A tryptophan on one of the target's helices is the landmark of this site, offering a broad indole ring for a binder to lean against. The target is a bacterial DinB-like domain-containing protein, and the binder is a 64-residue helical minibinder. All structures and binding changes here are computed, not measured.

Target sequence: MLMHFIYFHDATAWGIQSAALGGPPWPVPADSDTVNEVCRRLHEHESLDELLTQLRQAHARLVRAARSAPDLDTPCFQRATGELMTGRQRLELLAHHWAEHVRELQEAAKRP

Starting binder: LEALIARIKAIVKDPAFTRDQKILHVTHAIIVIEISLKEGEITERQAREAYNILHKAYVDLKAQ

Structure prediction before any mutation:
Amino acid sequence: MLMHFIYFHDATAWGIQSAALGGPPWPVPADSDTVNEVCRRLHEHESLDELLTQLRQAHARLVRAARSAPDLDTPCFQRATGELMTGRQRLELLAHHWAEHVRELQEAAKRP
Amino acid sequence: LEALIARIKAIVKDPAFTRDQKILHVTHAIIVIEISLKEGEITERQAREAYNILHKAYVDLKAQ
Repeated sequence: MLMHFIYFHDATAWGIQSAALGGPPWPVPADSDTVNEVCRRLHEHESLDELLTQLRQAHARLVRAARSAPDLDTPCFQRATGELMTGRQRLELLAHHWAEHVRELQEAAKRP
Repeated sequence: LEALIARIKAIVKDPAFTRDQKILHVTHAIIVIEISLKEGEITERQAREAYNILHKAYVDLKAQ
């Protein structure tokens, strides 16, 4: 399910950018099922090609934010538990989940 | 609820935010509304009214 990755890429990019300007940590939604369903609904009429284009653009925004950040160890995100995460921690988490998802897509593509 | 909607409208009007940042904030607000409904903090009518406003903002931003 690619649609929620667009949200999380942009949320991570904004969290990093906002923190560099002294802004508050981005509040990570407590209910991932709701995130997935809202994102699915908002993108449900889009083609796979449109989704992949948006994801590539969101990824580029994230990379720019990460490269421009003066300090990735500044708190940028707050979990529902109240726990703060740095931009570095968030990027590592997102990259791990993304890599696992890519492997699943590559395996599916090998079965025409 | 009214405070969330007012904040989103202000963000959408604010030229300091990029189109994609505005879309992010609108999407997040929709998620918050849905969570609030699921937890019983707002009524179905409140959620529907808020969603209609936020979804229109989403569609308008995507069309830019």

That tryptophan is the target's Trp14. With Tyr7, Ala11 and Trp26, it forms a largely nonpolar patch that continues through Pro29, Val35, Val38 and Leu42, with charged residues around the rim. The binder lays its second helix along this surface, with further contacts from the preceding loop and the third helix. Each variant is made from, and compared with, the incumbent, meaning the best design so far.

## Methionines at 24 and 34

Leu24Met + Glu34Met has a neutral predicted binding outlook. Like the leucine, the binder's Met24 nestles among the target's Tyr7, Asp10, Ala11, Trp14 and Trp26, as one might expect of a flexible hydrophobic chain of similar size. Met34 still touches the target's Val38 but cannot form the glutamate's salt bridge to Arg41, which hints that this bridge is dispensable. The starting design remains the incumbent.

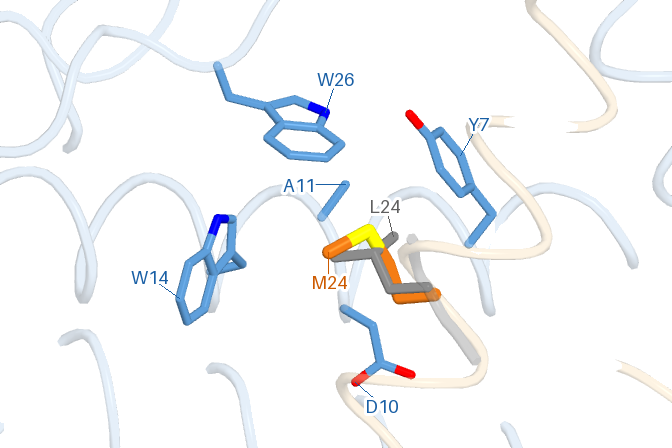
Leu24Met beside the target's Tyr7, Asp10, Ala11, Trp14 and Trp26, with the old side chain gray, the new one orange and target residues blue. Only one of the repeated predictions is pictured each time, with dashes for its possible hydrogen bonds; a bond that most other predictions lack is treated as absent in the text.

## Positions 24 and 30

Leu24Met + Ile30Leu is likely a wash in the model. Met24 again keeps the leucine's partners. Farther along the second helix, Ile30 reaches the target's Val38 and Leu42, whereas the differently branched Leu30 reaches only Leu42. The binder's Lys38 also loses its salt bridge to the target's Asp31, without an evident net cost. Neither substitution is kept.

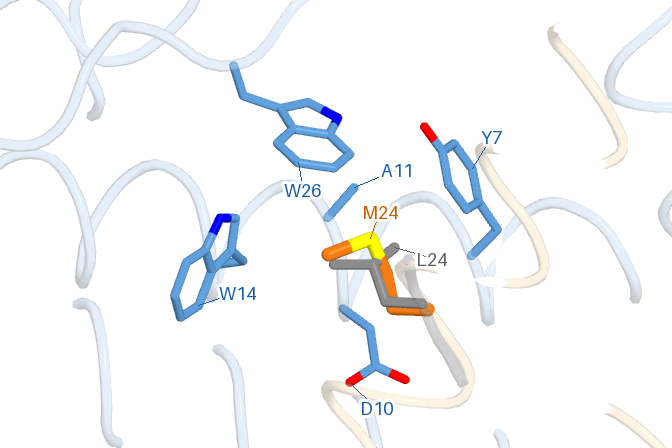
Leu24Met among the target's Tyr7, Asp10, Ala11, Trp14 and Trp26.

## Charges at the rim

With Asp20Glu + Lys62Leu, the binder is predicted to bind about as tightly as before. The longer Glu20 still rests against the target's Arg61 but no longer forms a salt bridge. On the third helix, Leu62 gives up the lysine's salt bridge to the target's Glu46 and hydrogen bond to Gln54. These peripheral links may be worth little because water competes for them. The incumbent stays.

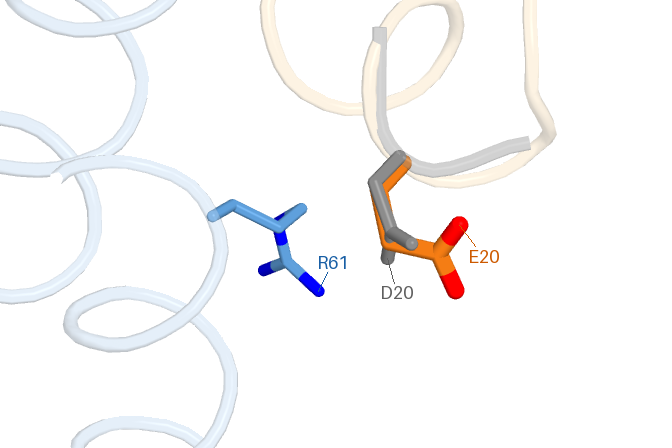
Asp20Glu next to the target's Arg61.

## Positions 17 and 31

With Phe17Tyr + Ile31Met applied, modelled binding is essentially maintained. In the binder's loop, Tyr17 keeps an aromatic ring against the target's Trp14. Met31 takes over the isoleucine's place among the target's Tyr7, Pro29, Val35 and Val38, so this hollow seems to accept either hydrophobic shape. The binder's Tyr58 gains a hydrogen bond to the backbone of the target's Leu42, but the variant is not adopted.

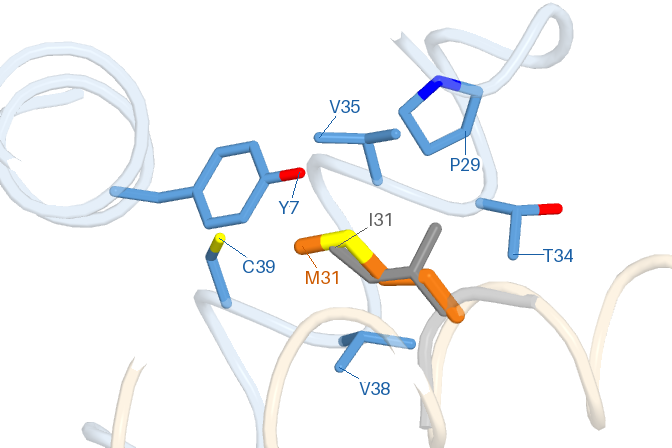
Ile31Met with the target's Tyr7, Pro29, Thr34, Val35, Val38 and Cys39.

## Facing the tryptophans

The predicted outlook for Gln21Met + His25Ala is negative. The binder's Met21 still lies against the target's Trp14 but loses the glutamine's hydrogen bond to Gln17. One helical turn along, His25 touches both Trp14 and Trp26, and alanine's methyl group reaches neither. Removing a flat ring from these indoles is a plausible cause, though this pair alone cannot separate the two losses. Both substitutions are dropped.

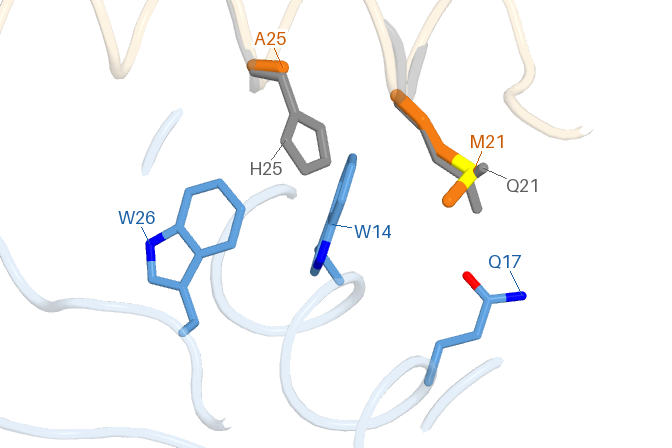
Gln21Met and His25Ala near the target's Trp14, Gln17 and Trp26.

## Aspartates at 24 and 58

Leu24Asp + Tyr58Asp is likely a major setback for predicted binding. The variant cannot be placed reliably on the target, so its contacts are unknown. In the incumbent, Leu24 sits in the target's aromatic patch and Tyr58 covers its Leu42. A carboxylate at either spot would presumably have to shed water against nonpolar groups, and Asp24 would also approach the target's negatively charged Asp10. The incumbent stands.

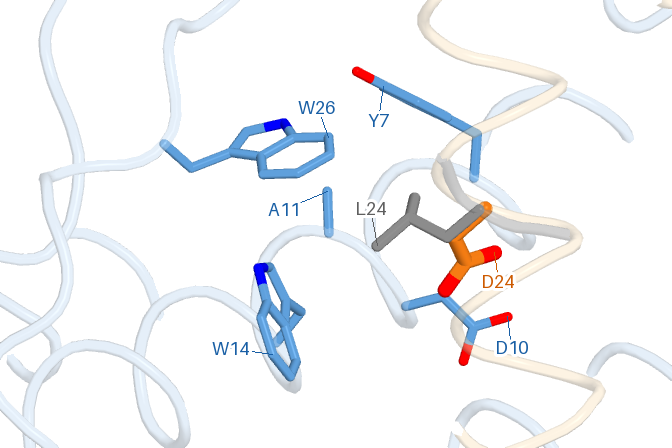
Leu24Asp, laid onto the incumbent's pose, with the target's Tyr7, Asp10, Ala11, Trp14 and Trp26.

## Positions 43 and 55

With Thr43Ser + His55Tyr, the binder appears in the model to hold on just as tightly. Position 43 lies in a binder loop and makes no lasting target contact with either side chain. On the third helix, His55 only grazes the target's Leu42, while the larger Tyr55 settles against it. The extra coverage brings no clear gain, and neither substitution goes forward.

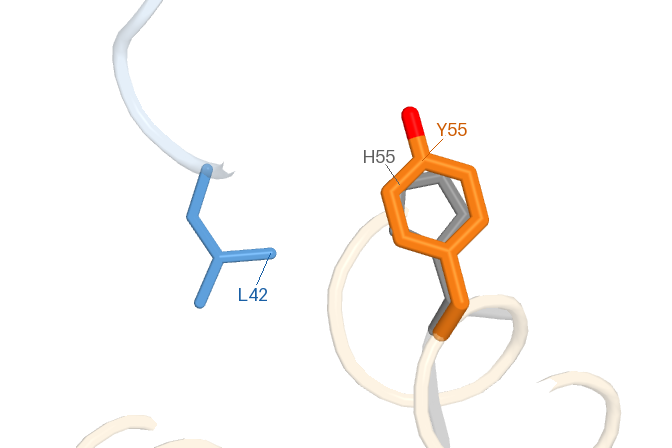
His55Tyr beside the target's Leu42.

## Positions 34 and 58

With Glu34Lys + Tyr58His applied, binding is expected to be roughly unchanged. Reversing the charge at binder position 34 removes the salt bridge to the target's Arg41, although the lysine lies along Thr34 and Val38. His58 still covers the target's Leu42, suggesting that a smaller ring can do the tyrosine's job. The starting design is still the incumbent.

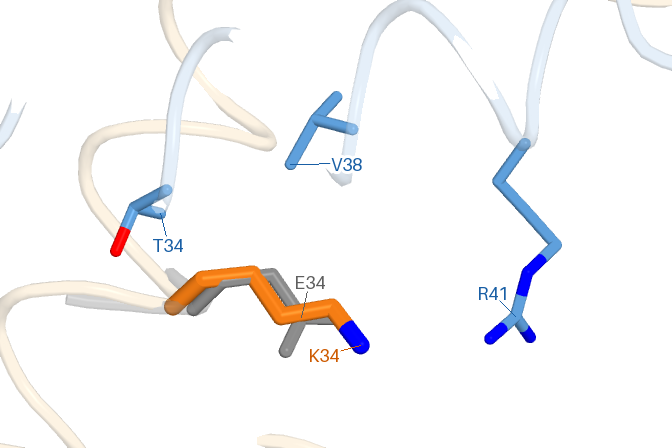
Glu34Lys with the target's Thr34, Val38 and Arg41.

## Positions 2 and 17

Glu2Arg + Phe17Pro has a positive predicted outlook. Position 2, on the binder's first helix, stays clear of the target before and after, while Pro17 gives up the phenylalanine's contact with the target's Trp14. The contacts therefore don't explain the gain. Proline might stiffen the loop, or arginine might help through the binder's overall charge. This variant becomes the incumbent.

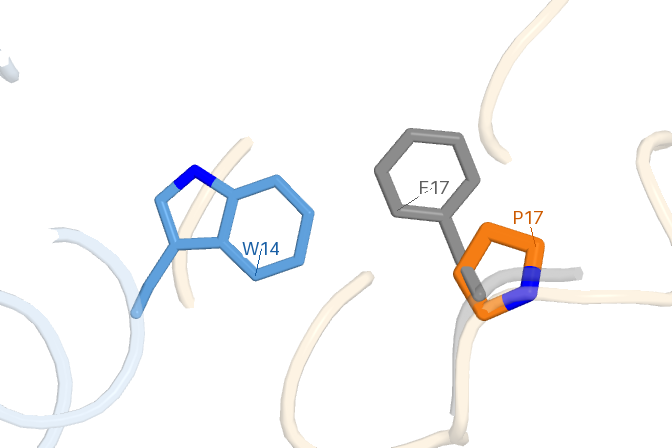
Phe17Pro next to the target's Trp14.

## Positions 1 and 37

Leu1Ser + Leu37His is likely a large improvement in predicted binding. Neither the binder's N-terminal residue nor position 37, on its second helix, makes a persistent target contact in either form. Both substitutions replace a leucine with something more polar, which could suit the binder's own surface or fold, but the interface offers no explanation. Both are carried forward in the new incumbent.

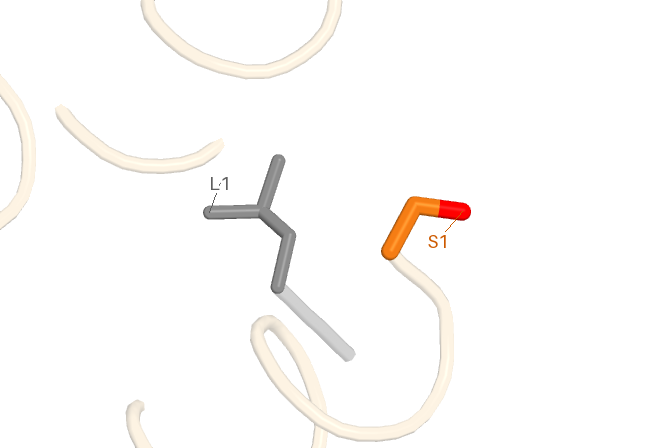
Leu1Ser, with the old binder laid onto the new pose and no target residue near enough to draw.

## Along the third helix

With Tyr58Asp + Lys62Tyr, the binder is predicted to bind far less tightly. No dependable pose emerges. The substitutions remove the ring covering the target's Leu42 and the lysine linked to its Glu46 and Gln54. Since losing that lysine was tolerated earlier, and both variants containing Asp58 fare very poorly, the aspartate is the stronger suspect, though it is never tested alone. The incumbent is retained.

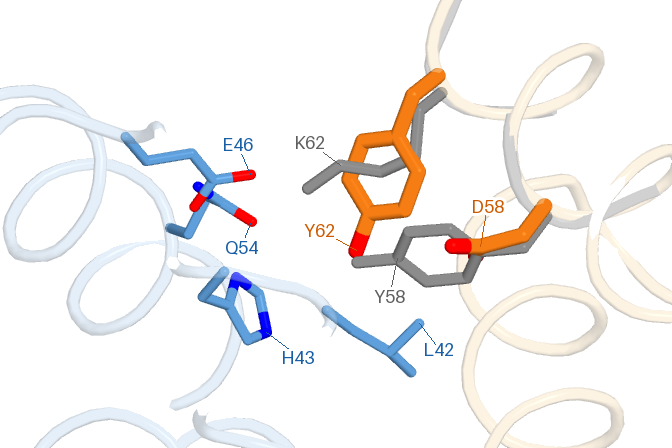
Tyr58Asp and Lys62Tyr, laid onto the incumbent's pose, with the target's Leu42, His43, Glu46 and Gln54.

## Positions 28 and 30

With His28Met + Ile30Phe applied, predicted binding is reduced. The binder's Met28 keeps the histidine's contacts with the target's Trp26, Pro27 and Pro29, but loses its hydrogen bond to Tyr7. Phe30 touches the target's Val38 and Leu42 as isoleucine does, with more bulk to accommodate. Either a tyrosine hydroxyl left without its partner or crowding at position 30 could be responsible. Neither substitution is kept.

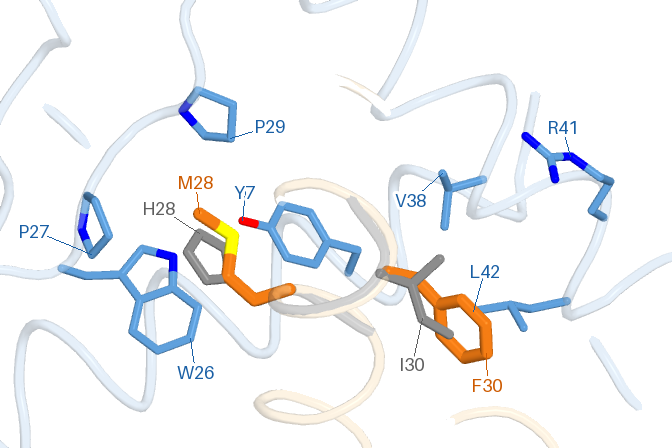
His28Met and Ile30Phe with the target's Tyr7, Trp26, Pro27, Pro29, Val38, Arg41 and Leu42.

## Positions 17 and 34

The predicted outlook for Pro17Phe + Glu34Ser is positive. The binder's Phe17 regains its contact with the target's Trp14. Ser34 merely brushes the target's Thr34 and Val38 and has no salt bridge to Arg41, while the binder's Lys38 loses a hydrogen bond to Thr34. The restored ring may help, but an earlier variant improved while losing it, so the credit cannot be assigned. This variant takes over as the incumbent.

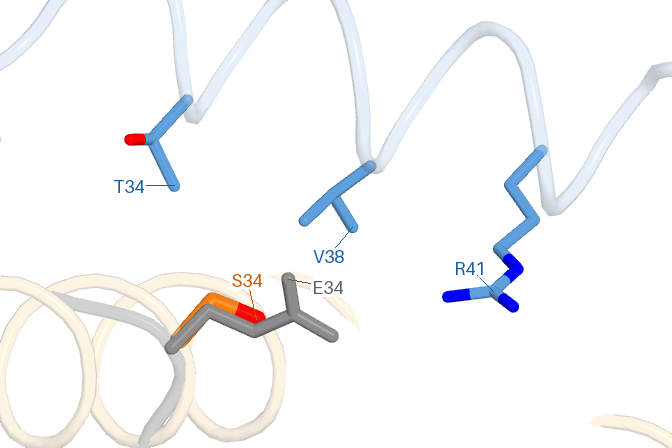
Glu34Ser near the target's Thr34, Val38 and Arg41.

## Isoleucine at 17, aspartate at 34

Phe17Ile + Ser34Asp is likely a wash by prediction. The binder's Ile17 has no lasting contact with the target's Trp14, whereas Asp34 makes fuller contact with Val38 than serine does. The binder's Lys38 picks up a hydrogen bond to the target's Thr34 and a salt bridge to its Glu37. Gains and losses may cancel, or each may matter little. The incumbent keeps Phe17 and Ser34.

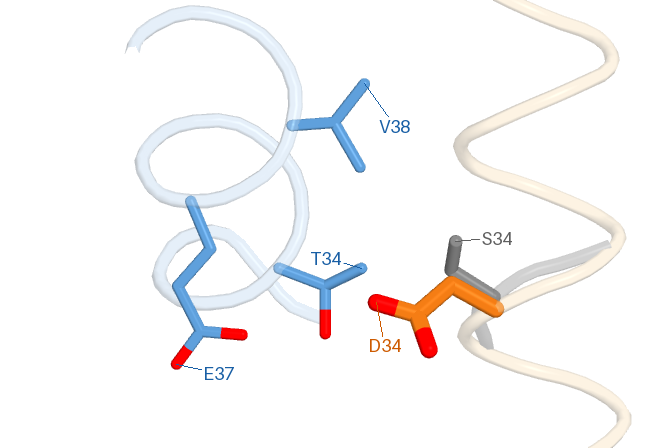
Ser34Asp with the target's Thr34, Glu37 and Val38.

## Positions 17 and 25

With Phe17Met + His25Val, the binder is expected to bind much less tightly. The binder's Met17 loses touch with the target's Trp14, and Val25 with both Trp14 and Trp26. Variants with proline or isoleucine at 17 lost that position's contact without an overall penalty, so suspicion falls on position 25. Valine is short and a poorer fit for helices, and losing both binder rings may compound the damage. The variant is discarded.

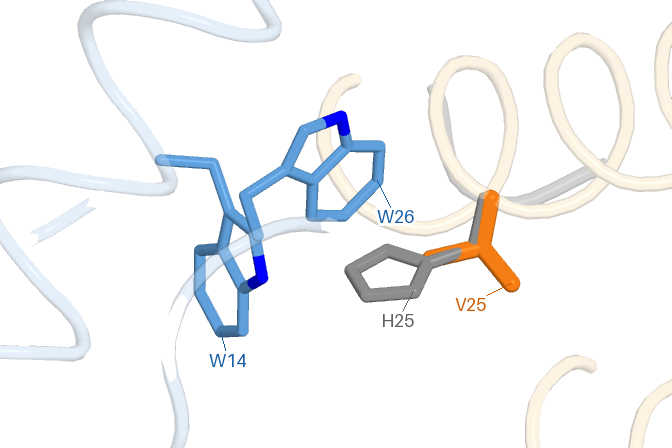
His25Val beside the target's Trp14 and Trp26.

## Positions 21 and 58

With Gln21Asp + Tyr58Phe applied, modelled binding is about the same. The binder's Asp21 stays against the target's Trp14 without the hydrogen bond to Gln17, which further implicates His25Ala in the earlier Gln21Met + His25Ala setback. Phe58 still covers the target's Leu42, so the tyrosine hydroxyl seems optional. The binder's Tyr51 gains a hydrogen bond to the target's Arg41, but the incumbent stays.

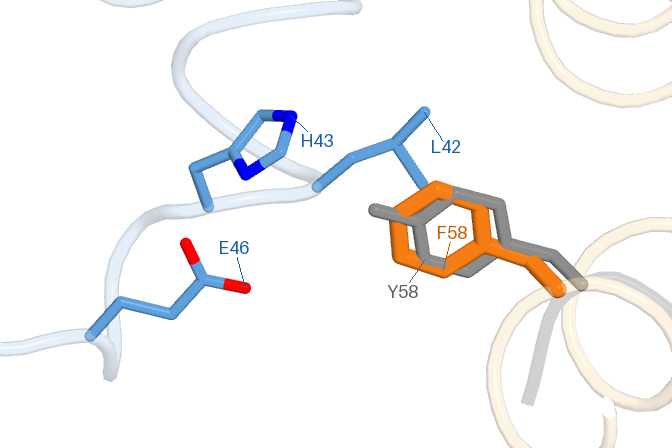
Tyr58Phe with the target's Leu42, His43 and Glu46.

## What the predictions favor

The best design carries Leu1Ser + Glu2Arg + Glu34Ser + Leu37His, with Phe17 back as it began. It is predicted to bind far better than the starting design, with a confidently modelled interface, although most of its substitutions lie away from the target.

Final binder: SRALIARIKAIVKDPAFTRDQKILHVTHAIIVISISHKEGEITERQAREAYNILHKAYVDLKAQ

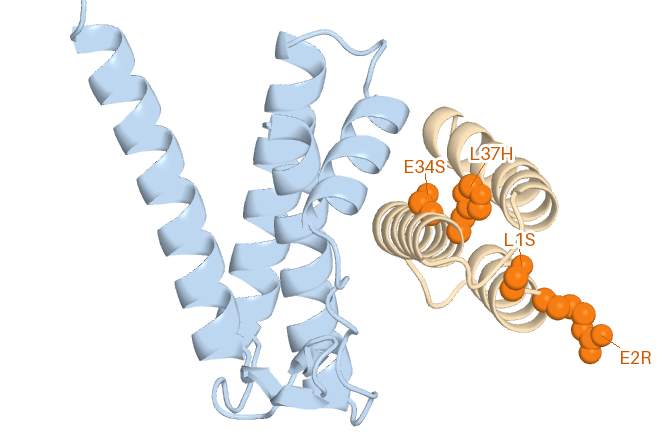
The final complex, with the target pale blue, the binder pale orange and side chains that differ from the start as orange spheres.

The predictions favor a hydrophobic core on the binder's second helix: leucine or methionine at 24 in the target's aromatic patch, isoleucine or leucine at 30 near its Leu42, and isoleucine or methionine at 31 between its Tyr7 and Val38. They also favor keeping His25 against the target's tryptophans and His28 hydrogen-bonded to its Tyr7. Binder position 58 appears to need a ring over the target's Leu42, whether tyrosine, phenylalanine or histidine.

Binder positions 17, 21 and 34 look permissive, the rim salt bridges look expendable, and polar replacements at 1 and 37 are favored as a pair. Because every variant combines substitutions, the warnings are inferences: avoid aspartate at 24 or 58, short aliphatic side chains at 25, and methionine at 28 together with phenylalanine at 30.